Design review: a minibinder against UDP-glucose 4-epimerase

The target was a protein annotated as UDP-glucose 4-epimerase, possibly a single domain of it.

Target sequence: MVSEGTPEPAATPATDDACDLGDPAALASEDTAAIPGVVDARPEVAGERASRLAFTPAAIELIERLWAMHGPLMFHQSGGCCDGSAPMCYQDGEFKTGGQDVKLGTLELPPTAGEPHPREIGFWMSREQFAVWAHTHLTIDAVPGRGSGFSLEAPEGQRFLIRSRLLT

Starting binder, 65 residues: MFILFRILELKPPILPMMSENDVRYVEEQLRYAIDSGDEEDFEDLFAQMQRFARINAPYYYAKFQ

Computed backbone of the complex, before any changes:
């Protein structure tokens, strides 16, 4: 039994895709205190002027590791409705997007050493998920744990998760 | 030392379960390929499923190499 006896990281929050969808406030975490050092993504949704997507320093550190191993990256959120849901991280282009997808934002990172252009990482959602998250701000964090098997971070001992708050 | 050595001496592990997000990935990419009708999109999905198995079921890949 490979890794079945390995303890899960102690600080793993519950990832539960079965959420109460009736109240937008129930989608936001009561612990909405700003996480220091977050990086705002550029908004990509028509009509949205302020960013509603951000990444913590821990998430960016994991992203830097994944980029070094795999090259350009993308994120996609296709399920989950509650705080602690997990986005998926793929090599850029490995999740094929179409009319059922919304680009929520773009994370911009400094160029790799010796390269002239900033790195851009798109964050996508299904239209179904976009409707679920319509009134929330999303902060992408990274914590100890294991991501889903198609997600690039799965073997890395960390997993991505969404920390959410209600937009007012 | 390492649990991997002991695993090679035991019964094969249960195949890794797909998370709900893994299932959604397959469903969305299969839908994309069906809608496009492009054989390359099916081939890309199957390559990703092979990669999934290689990373998440290494016992079977090691055994059959």
């Amino acid at each position: 039994m490979v890794s079945e006896g390995t303890p899960e990281p102690a600080a793993t929050p519950a990832t539960d895709d079965a959420c109460d969808l009736g109240d937008p406030a129930a989608l936001a975490s009561e612990d909405t205190a700003a996480i220091p050092g977050v990086v705002d993504a550029r908004p990509e949704v028509a009509g949205e002027r302020a960013s509603r997507l951000a990444f913590t320093p821990a998430a960016i550190e994991l992203i830097e590791r994944l980029w070094a191993m795999h090259g350009p990256l993308m994120f996609h959120q296709s399920g989950g409705c509650c705080d602690g849901s997990a986005p998926m991280c793929y090599q850029d282009g490995e999740f094929k997007t179409g009319g059922q997808d919304v680009k929520l934002g773009t994370l911009e990172l400094p160029p790799t050493a010796g390269e002239p252009h900033p790195r851009e990482i798109g964050f996508w959602m299904s239209r179904e998920q976009f409707a679920v998250w319509a009134h929330t701000h999303l902060t992408i964090d990274a914590v100890p744990g294991r991501g889903s098997g198609f997600s690039l971070e799965a073997p890395e001992g960390q997993r991505f998760l969404i920390r959410s708050r209600l937009l007012t | 030392m390492f649990i991997l050595f002991r695993i090679l001496e035991l019964k094969p592990p249960i195949l890794p379960m797909m998370s709900e997000n893994d299932v959604r990935y397959v469903e969305e990419q299969l839908r994309y390929a069906i809608d496009s009708g492009d054989e390359e999109d099916f081939e890309d999905l199957f390559a990703q499923m092979q990669r999934f198995a290689r990373i998440n079921a290494p016992y079977y890949y090691a055994k059959f190499q």

The site consisted mostly of loops, spanning target residues Ser78 to Thr97 and Arg146 to Pro155. The binder met it mainly with its second helix (contacts from Asn21 to Tyr32) and third helix (Asp41 to Asn56). All structures and outcomes here were computed, and none was confirmed by experiment. Each mutant was made from, and compared with, the best design at that point, called the working design.

Mutant 1. D22L+F52V changed two binder residues that lay against target Gly149 and Phe150. Asp22 also touched target Ser148 and hydrogen-bonded to the backbone of Gly149 and Phe150. The mutant was predicted to bind far worse and had no reliable placement. Leucine cannot make those bonds and valine offers less surface than phenylalanine, so either mutation could have been responsible.

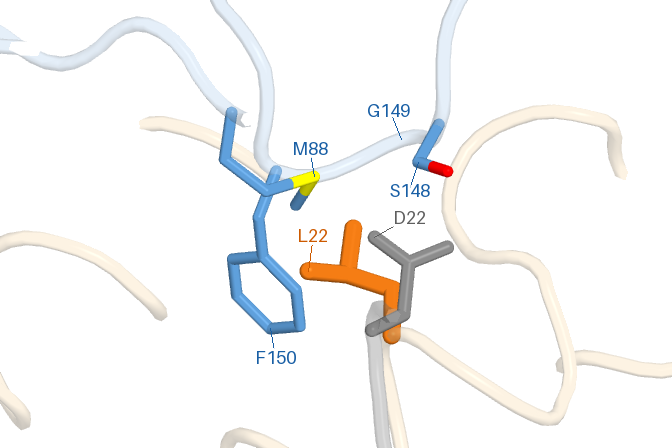
D22L overlaid on the earlier pose near Ser148, Gly149 and Phe150, with the old side chain gray, the new one orange and target residues blue. Here and below, any dashes link polar atoms that lie close in one sampled model; a bond that most other predictions lack is treated as absent in the text.

Mutant 2. Q48A removed a third-helix hydrogen bond to target Glu94. It outperformed the start in silico and became the working design. Ala48 only grazed target Glu94 and Phe150, while binder Asp41 gained a salt bridge to target Lys96. The smaller side chain may have let the helix settle more favorably.

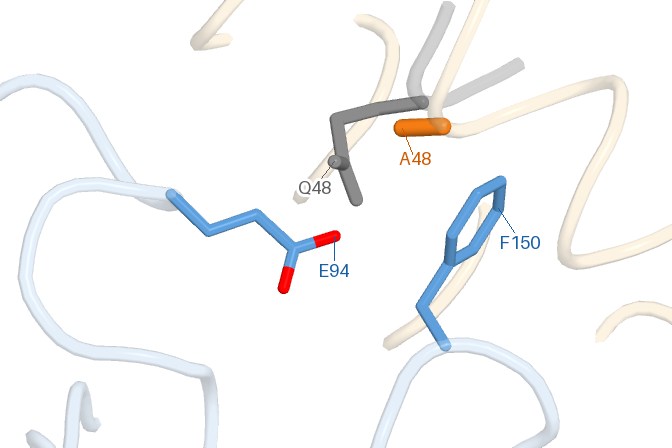
Q48A beside target Glu94 and Phe150.

Mutant 3. N56Q lengthened a side chain that hydrogen-bonded to target Arg146. Predicted binding was worse. Gln56 kept the bond, but the pose shifted: binder Tyr59 came against Arg146, and Asp41 lost its salt bridge to target Lys96. Accommodating the extra methylene probably displaced the binder.

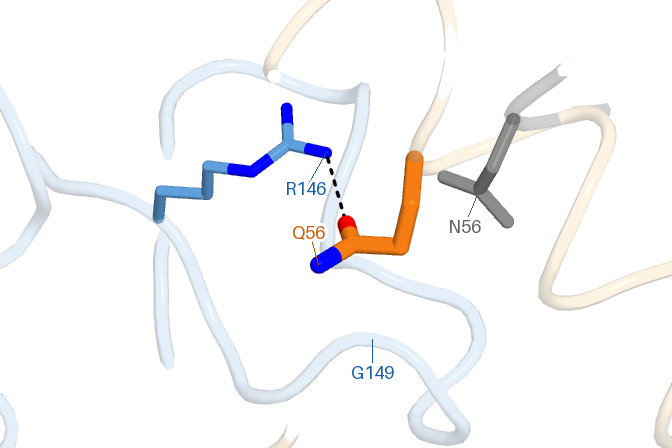
N56Q with target Arg146 and Gly149.

Mutant 4. R24T+Y25W altered neighbors on the second helix. Arg24 had rested on target Ser78 and Gly79, while Tyr25 sat among target Tyr90, Glu94, Phe95 and Phe150, hydrogen-bonding to the Glu94 backbone. The pair underperformed badly in silico, leaving the binding mode uncertain. Tryptophan may have been too bulky for the aromatic cluster, or threonine too short to reach the loop.

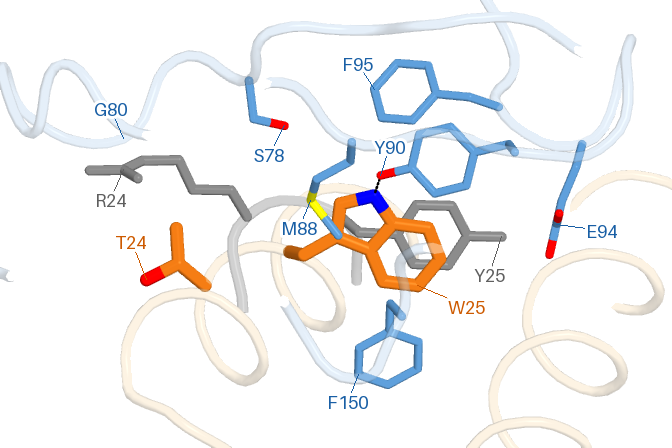
Y25W and R24T near target Ser78, Tyr90, Phe95 and Phe150.

Mutant 5. Y25K+Y32L replaced the tyrosine in that cluster and another lying on target Lys96 and Thr97. This mutant was predicted to bind much worse, and the model could not dock it convincingly. A charged lysine among aromatic rings was a plausible cause, although Y32L was never tested alone.

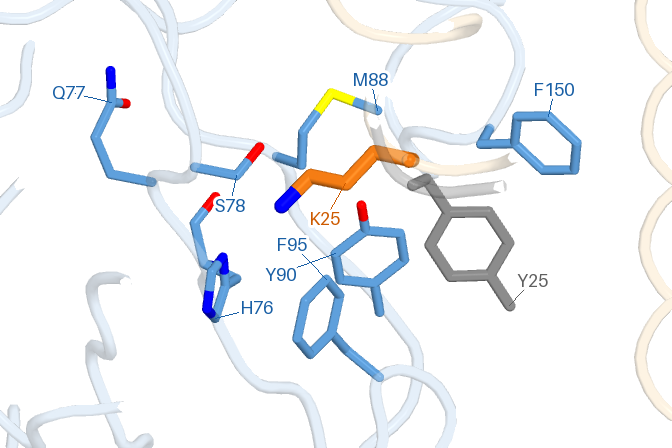
Y25K overlaid on the earlier pose, near target Tyr90, Phe95 and Phe150.

Mutant 6. V26A+R51V shortened Val26, which touched target Phe150, and Arg51, which formed a salt bridge with target Glu94. In silico it fell far below the working design and yielded no dependable complex. Lost charge pairing, reduced hydrophobic contact or both could have accounted for this.

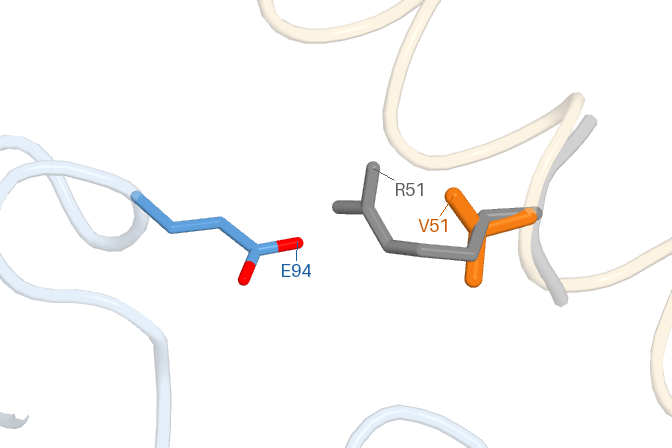
R51V overlaid on the earlier pose beside target Glu94.

Mutant 7. N21D+A57V changed Asn21, which hydrogen-bonded to the target's Ala86 backbone and touched Met88, and Ala57, a loop residue with no lasting target contact. The mutant was predicted to bind better, and both mutations were carried forward. Asp21 kept the old contacts and added packing and a hydrogen bond with target Ser85. Val57 stayed off the target, while binder Tyr59 came against target Arg146. A carboxylate suits a loop offering hydrogen-bond donors, but an indirect contribution from Val57 could not be excluded.

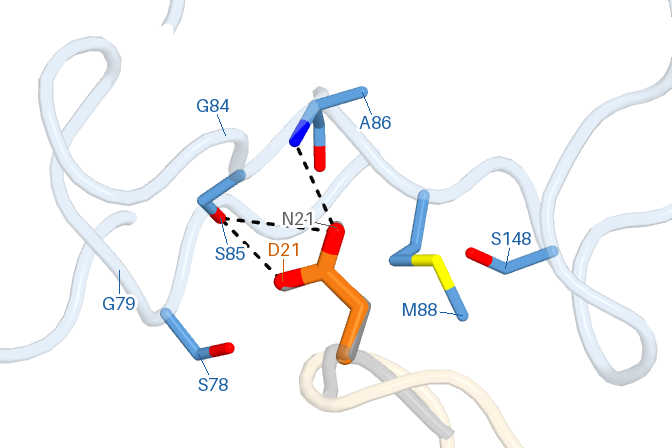
N21D with target Ser85, Ala86 and Met88.

Mutant 8. F52L+Y59F altered the ring on target Gly149 and Phe150 and the fourth-helix tyrosine on target Arg146. It underperformed by a wide margin in silico, with no trustworthy pose. Leucine may have covered the glycine and its aromatic neighbor less well than a flat ring, though the lost tyrosine hydroxyl could also have mattered.

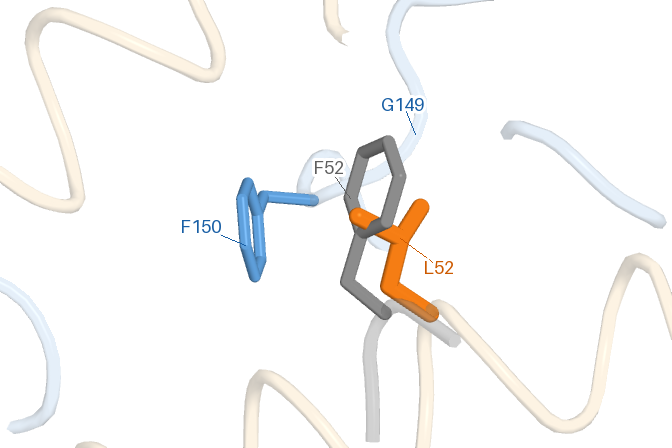
F52L beside target Gly149 and Phe150.

Mutant 9. F52V alone replaced the ring lying on target Gly149 and Phe150. Binding was predicted to be far worse. Val52 still reached both residues, but binder Asp22 and Asn56 stopped packing against Gly149. The phenylalanine apparently helped seat this target loop against both helices.

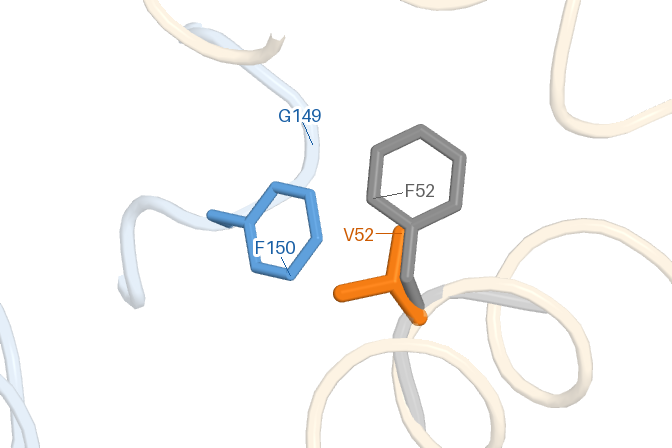
F52V with target Gly149 and Phe150.

Mutant 10. Y25F+Y59E removed the hydroxyl from Tyr25, then resting on target Tyr90, Phe95 and Phe150, and put an acid in place of the ring on target Arg146. The pair outperformed the working design in silico and replaced it. Phe25 kept those aromatic partners and also touched target Glu94, whereas Glu59 made no persistent contact. Binder Met18 and Ala48 now packed against Phe150, and Ala48 against Glu94, although Asp21 lost its contacts with target Ser85 and Ala86. Closer hydrophobic packing may have outweighed that loss, but neither mutation could be credited alone.

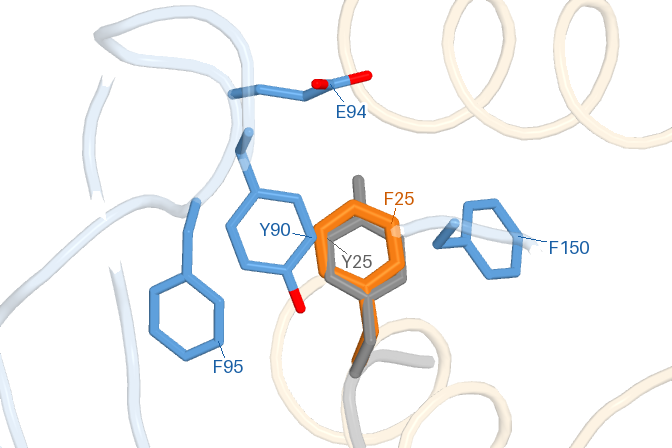
Y25F among target Tyr90, Glu94, Phe95 and Phe150.

Mutant 11. F52V was tried in the new background, where Phe52 still covered target Gly149 and Phe150. It was predicted to bind worse. Of those two, Val52 touched only Phe150. Binder Leu15 came against both, while Met18 and Ala48 lost Phe150, suggesting that the rearrangement did not make up for the missing ring.

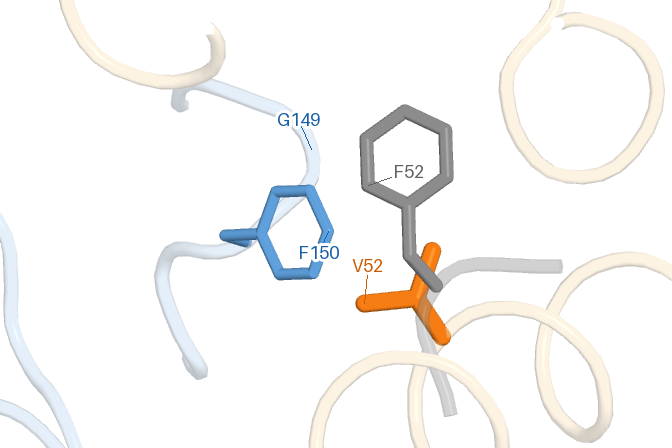
F52V near target Gly149 and Phe150.

Mutant 12. S19D changed a loop serine that hydrogen-bonded to target Ser148. Predicted binding was about the same, so the working design stood. Asp19 preserved the bond and added some packing on Ser148. Either small polar side chain seemed adequate here.

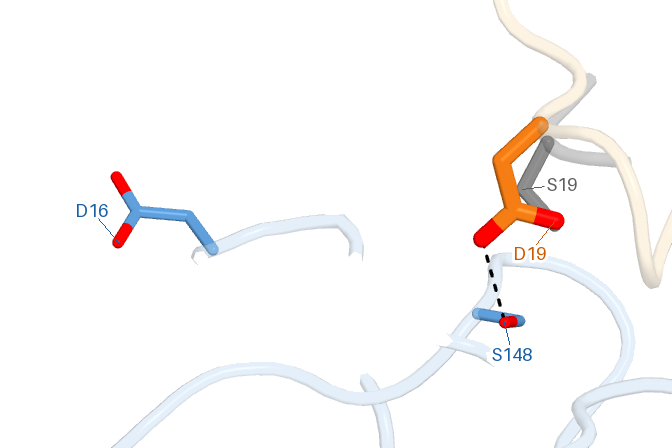
S19D with target Ser148 and Asp16.

Mutant 13. D21W+R51E replaced Asp21, which touched target Met88 and lay near the like-charged target Asp16, and reversed the charge of Arg51. That arginine paired with target Glu94, hydrogen-bonded to the Phe150 backbone and touched Leu152. The mutant underperformed severely in silico, and its placement was unresolved. Glu51 would have faced another acid and Trp21 could have crowded the target's Ser85 loop, so either might have outweighed any relief of repulsion from Asp16.

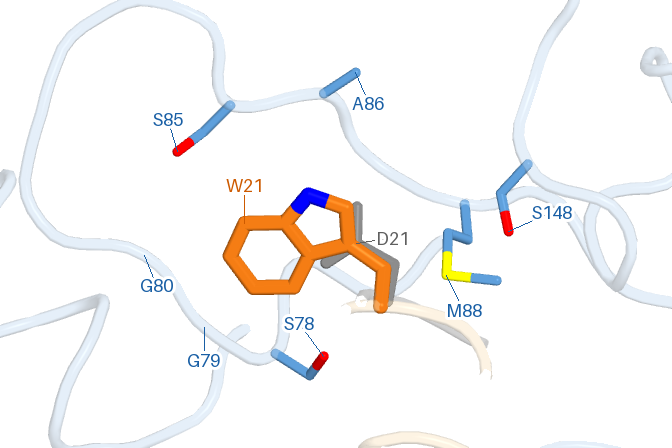
D21W near target Ser85, Ala86 and Met88.

Mutant 14. V26Y enlarged a second-helix residue resting on target Phe150. It was predicted to bind better and became the working design. Tyr26 itself only brushed Phe150, and binder Met18 lost contact with it, but Asp21 recovered its packing on target Ser85 and its hydrogen bonds to Ser85 and the Ala86 backbone. The benefit was probably indirect, perhaps through an adjustment in how the helix sat.

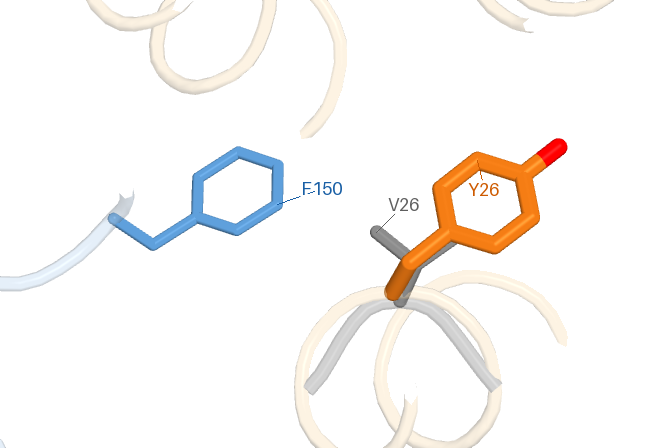
V26Y beside target Phe150.

Mutant 15. S19D+Y32F changed the serine bonded to target Ser148 and the tyrosine lying on target Lys96. It roughly matched the working design in silico and was not kept. Both contacts survived, with Asp19 also packing on Ser148. Binder Met18 regained target Phe150, while Glu28 lost target Phe95. The Tyr32 hydroxyl appeared dispensable, since the ring could lie along the lysine without it.

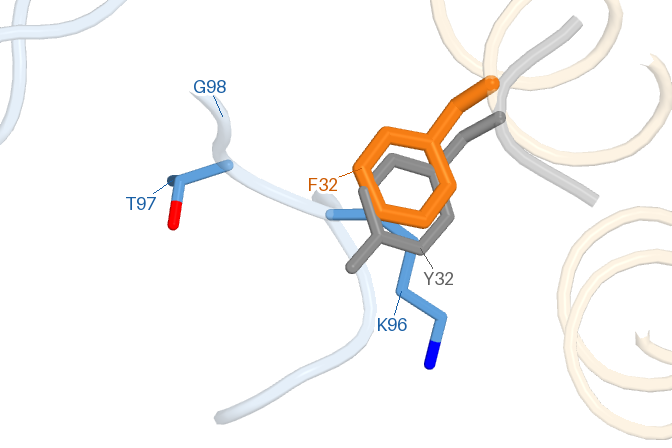
Y32F with target Lys96, Thr97 and Gly98.

Mutant 16. S19D+F52V combined mutations at the serine facing target Ser148 and the ring over target Gly149 and Phe150. Predicted binding was worse. Asp19 again bonded to and packed on Ser148, but Val52 missed Gly149. The Met18 and Glu28 contacts changed as in the previous mutant. Because S19D had been neutral earlier, valine was the likelier cause.

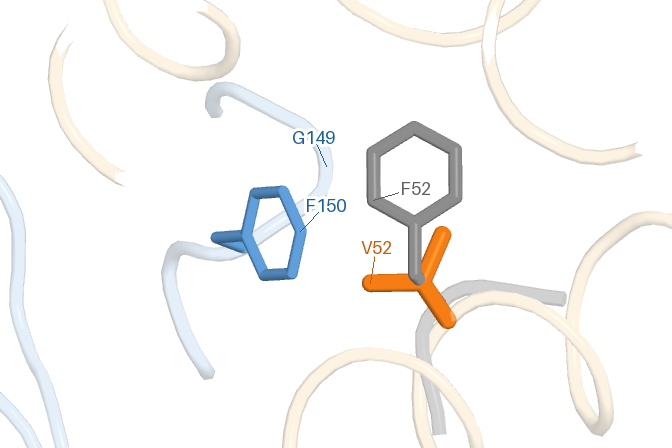
F52V alongside target Gly149 and Phe150.

Mutant 17. F52V alone removed the ring from target Gly149 and Phe150 in this same background. It underperformed in silico. Val52 retained only Phe150, and binder Ile55 lost its contact with target Pro155. This supported the inference that position 52 needed a broad side chain to cover the loop.

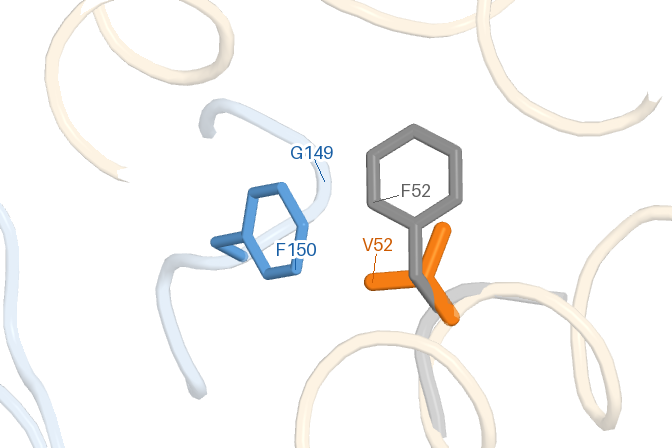
F52V facing target Gly149 and Phe150.

Mutant 18. D41K reversed the charge of a third-helix residue that by then made only marginal contact with target Lys96. The mutant was predicted to bind far worse, and no credible pose emerged. The direct contact was too slight to explain this, but charge acts at a distance: Lys41 may have repelled Lys96 and disturbed its salt bridge with binder Asp44.

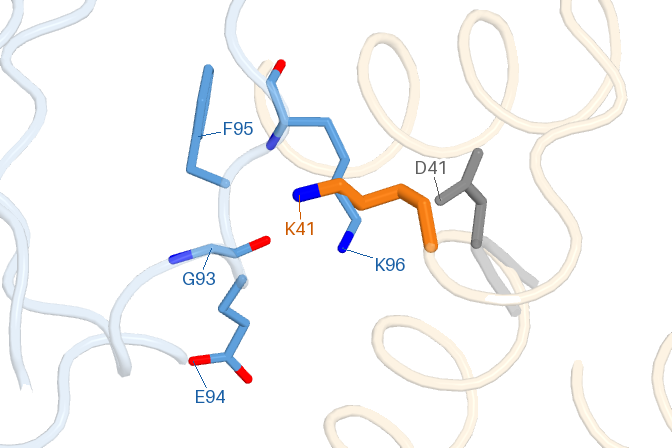
D41K overlaid on the earlier pose, near target Glu94, Phe95 and Lys96.

The best design overall was mutant 14, carrying N21D+Y25F+V26Y+Q48A+A57V+Y59E. It was predicted to bind far better than the start, with a confidently modelled interface.

Final sequence: MFILFRILELKPPILPMMSEDDVRFYEEQLRYAIDSGDEEDFEDLFAAMQRFARINVPEYYAKFQ

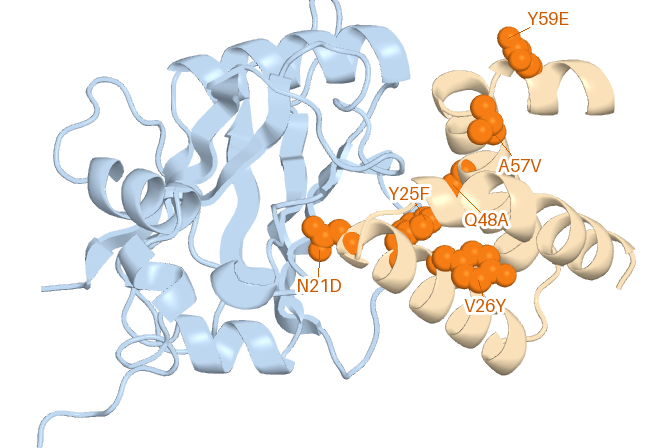
The final complex, with the target pale blue, the binder pale orange and side chains that differ from the start as orange spheres.

The predictions favored an aromatic core, with binder Phe25 among target Tyr90, Phe95 and Phe150, and binder Phe52 across Gly149 and Phe150. Small Ala48 and hydrophobic Met49 also lay against Phe150. Alanine at 48 and tyrosine at 26 each improved predicted binding alone, apparently indirectly.

Around that core, the favored designs used short polar side chains against the target's loops: Ser or Asp at 19 for Ser148, Asp21 for Ser85 and Ala86, Asp22 for the Gly149 and Phe150 backbone, and Asn56 for Arg146. Charges were complementary, with binder Arg51 facing target Glu94 and binder Asp41 and Asp44 near target Lys96. That lysine also took a backbone hydrogen bond from binder Gln29 and packed against a ring at position 32, either Tyr or Phe.

The predictions most clearly disfavored valine at 52, lysine at 41 and glutamine at 56, each tested alone. Replacing Asp22 or Arg51, or putting tryptophan or lysine at 25, also looked risky, though that evidence came only from double mutants.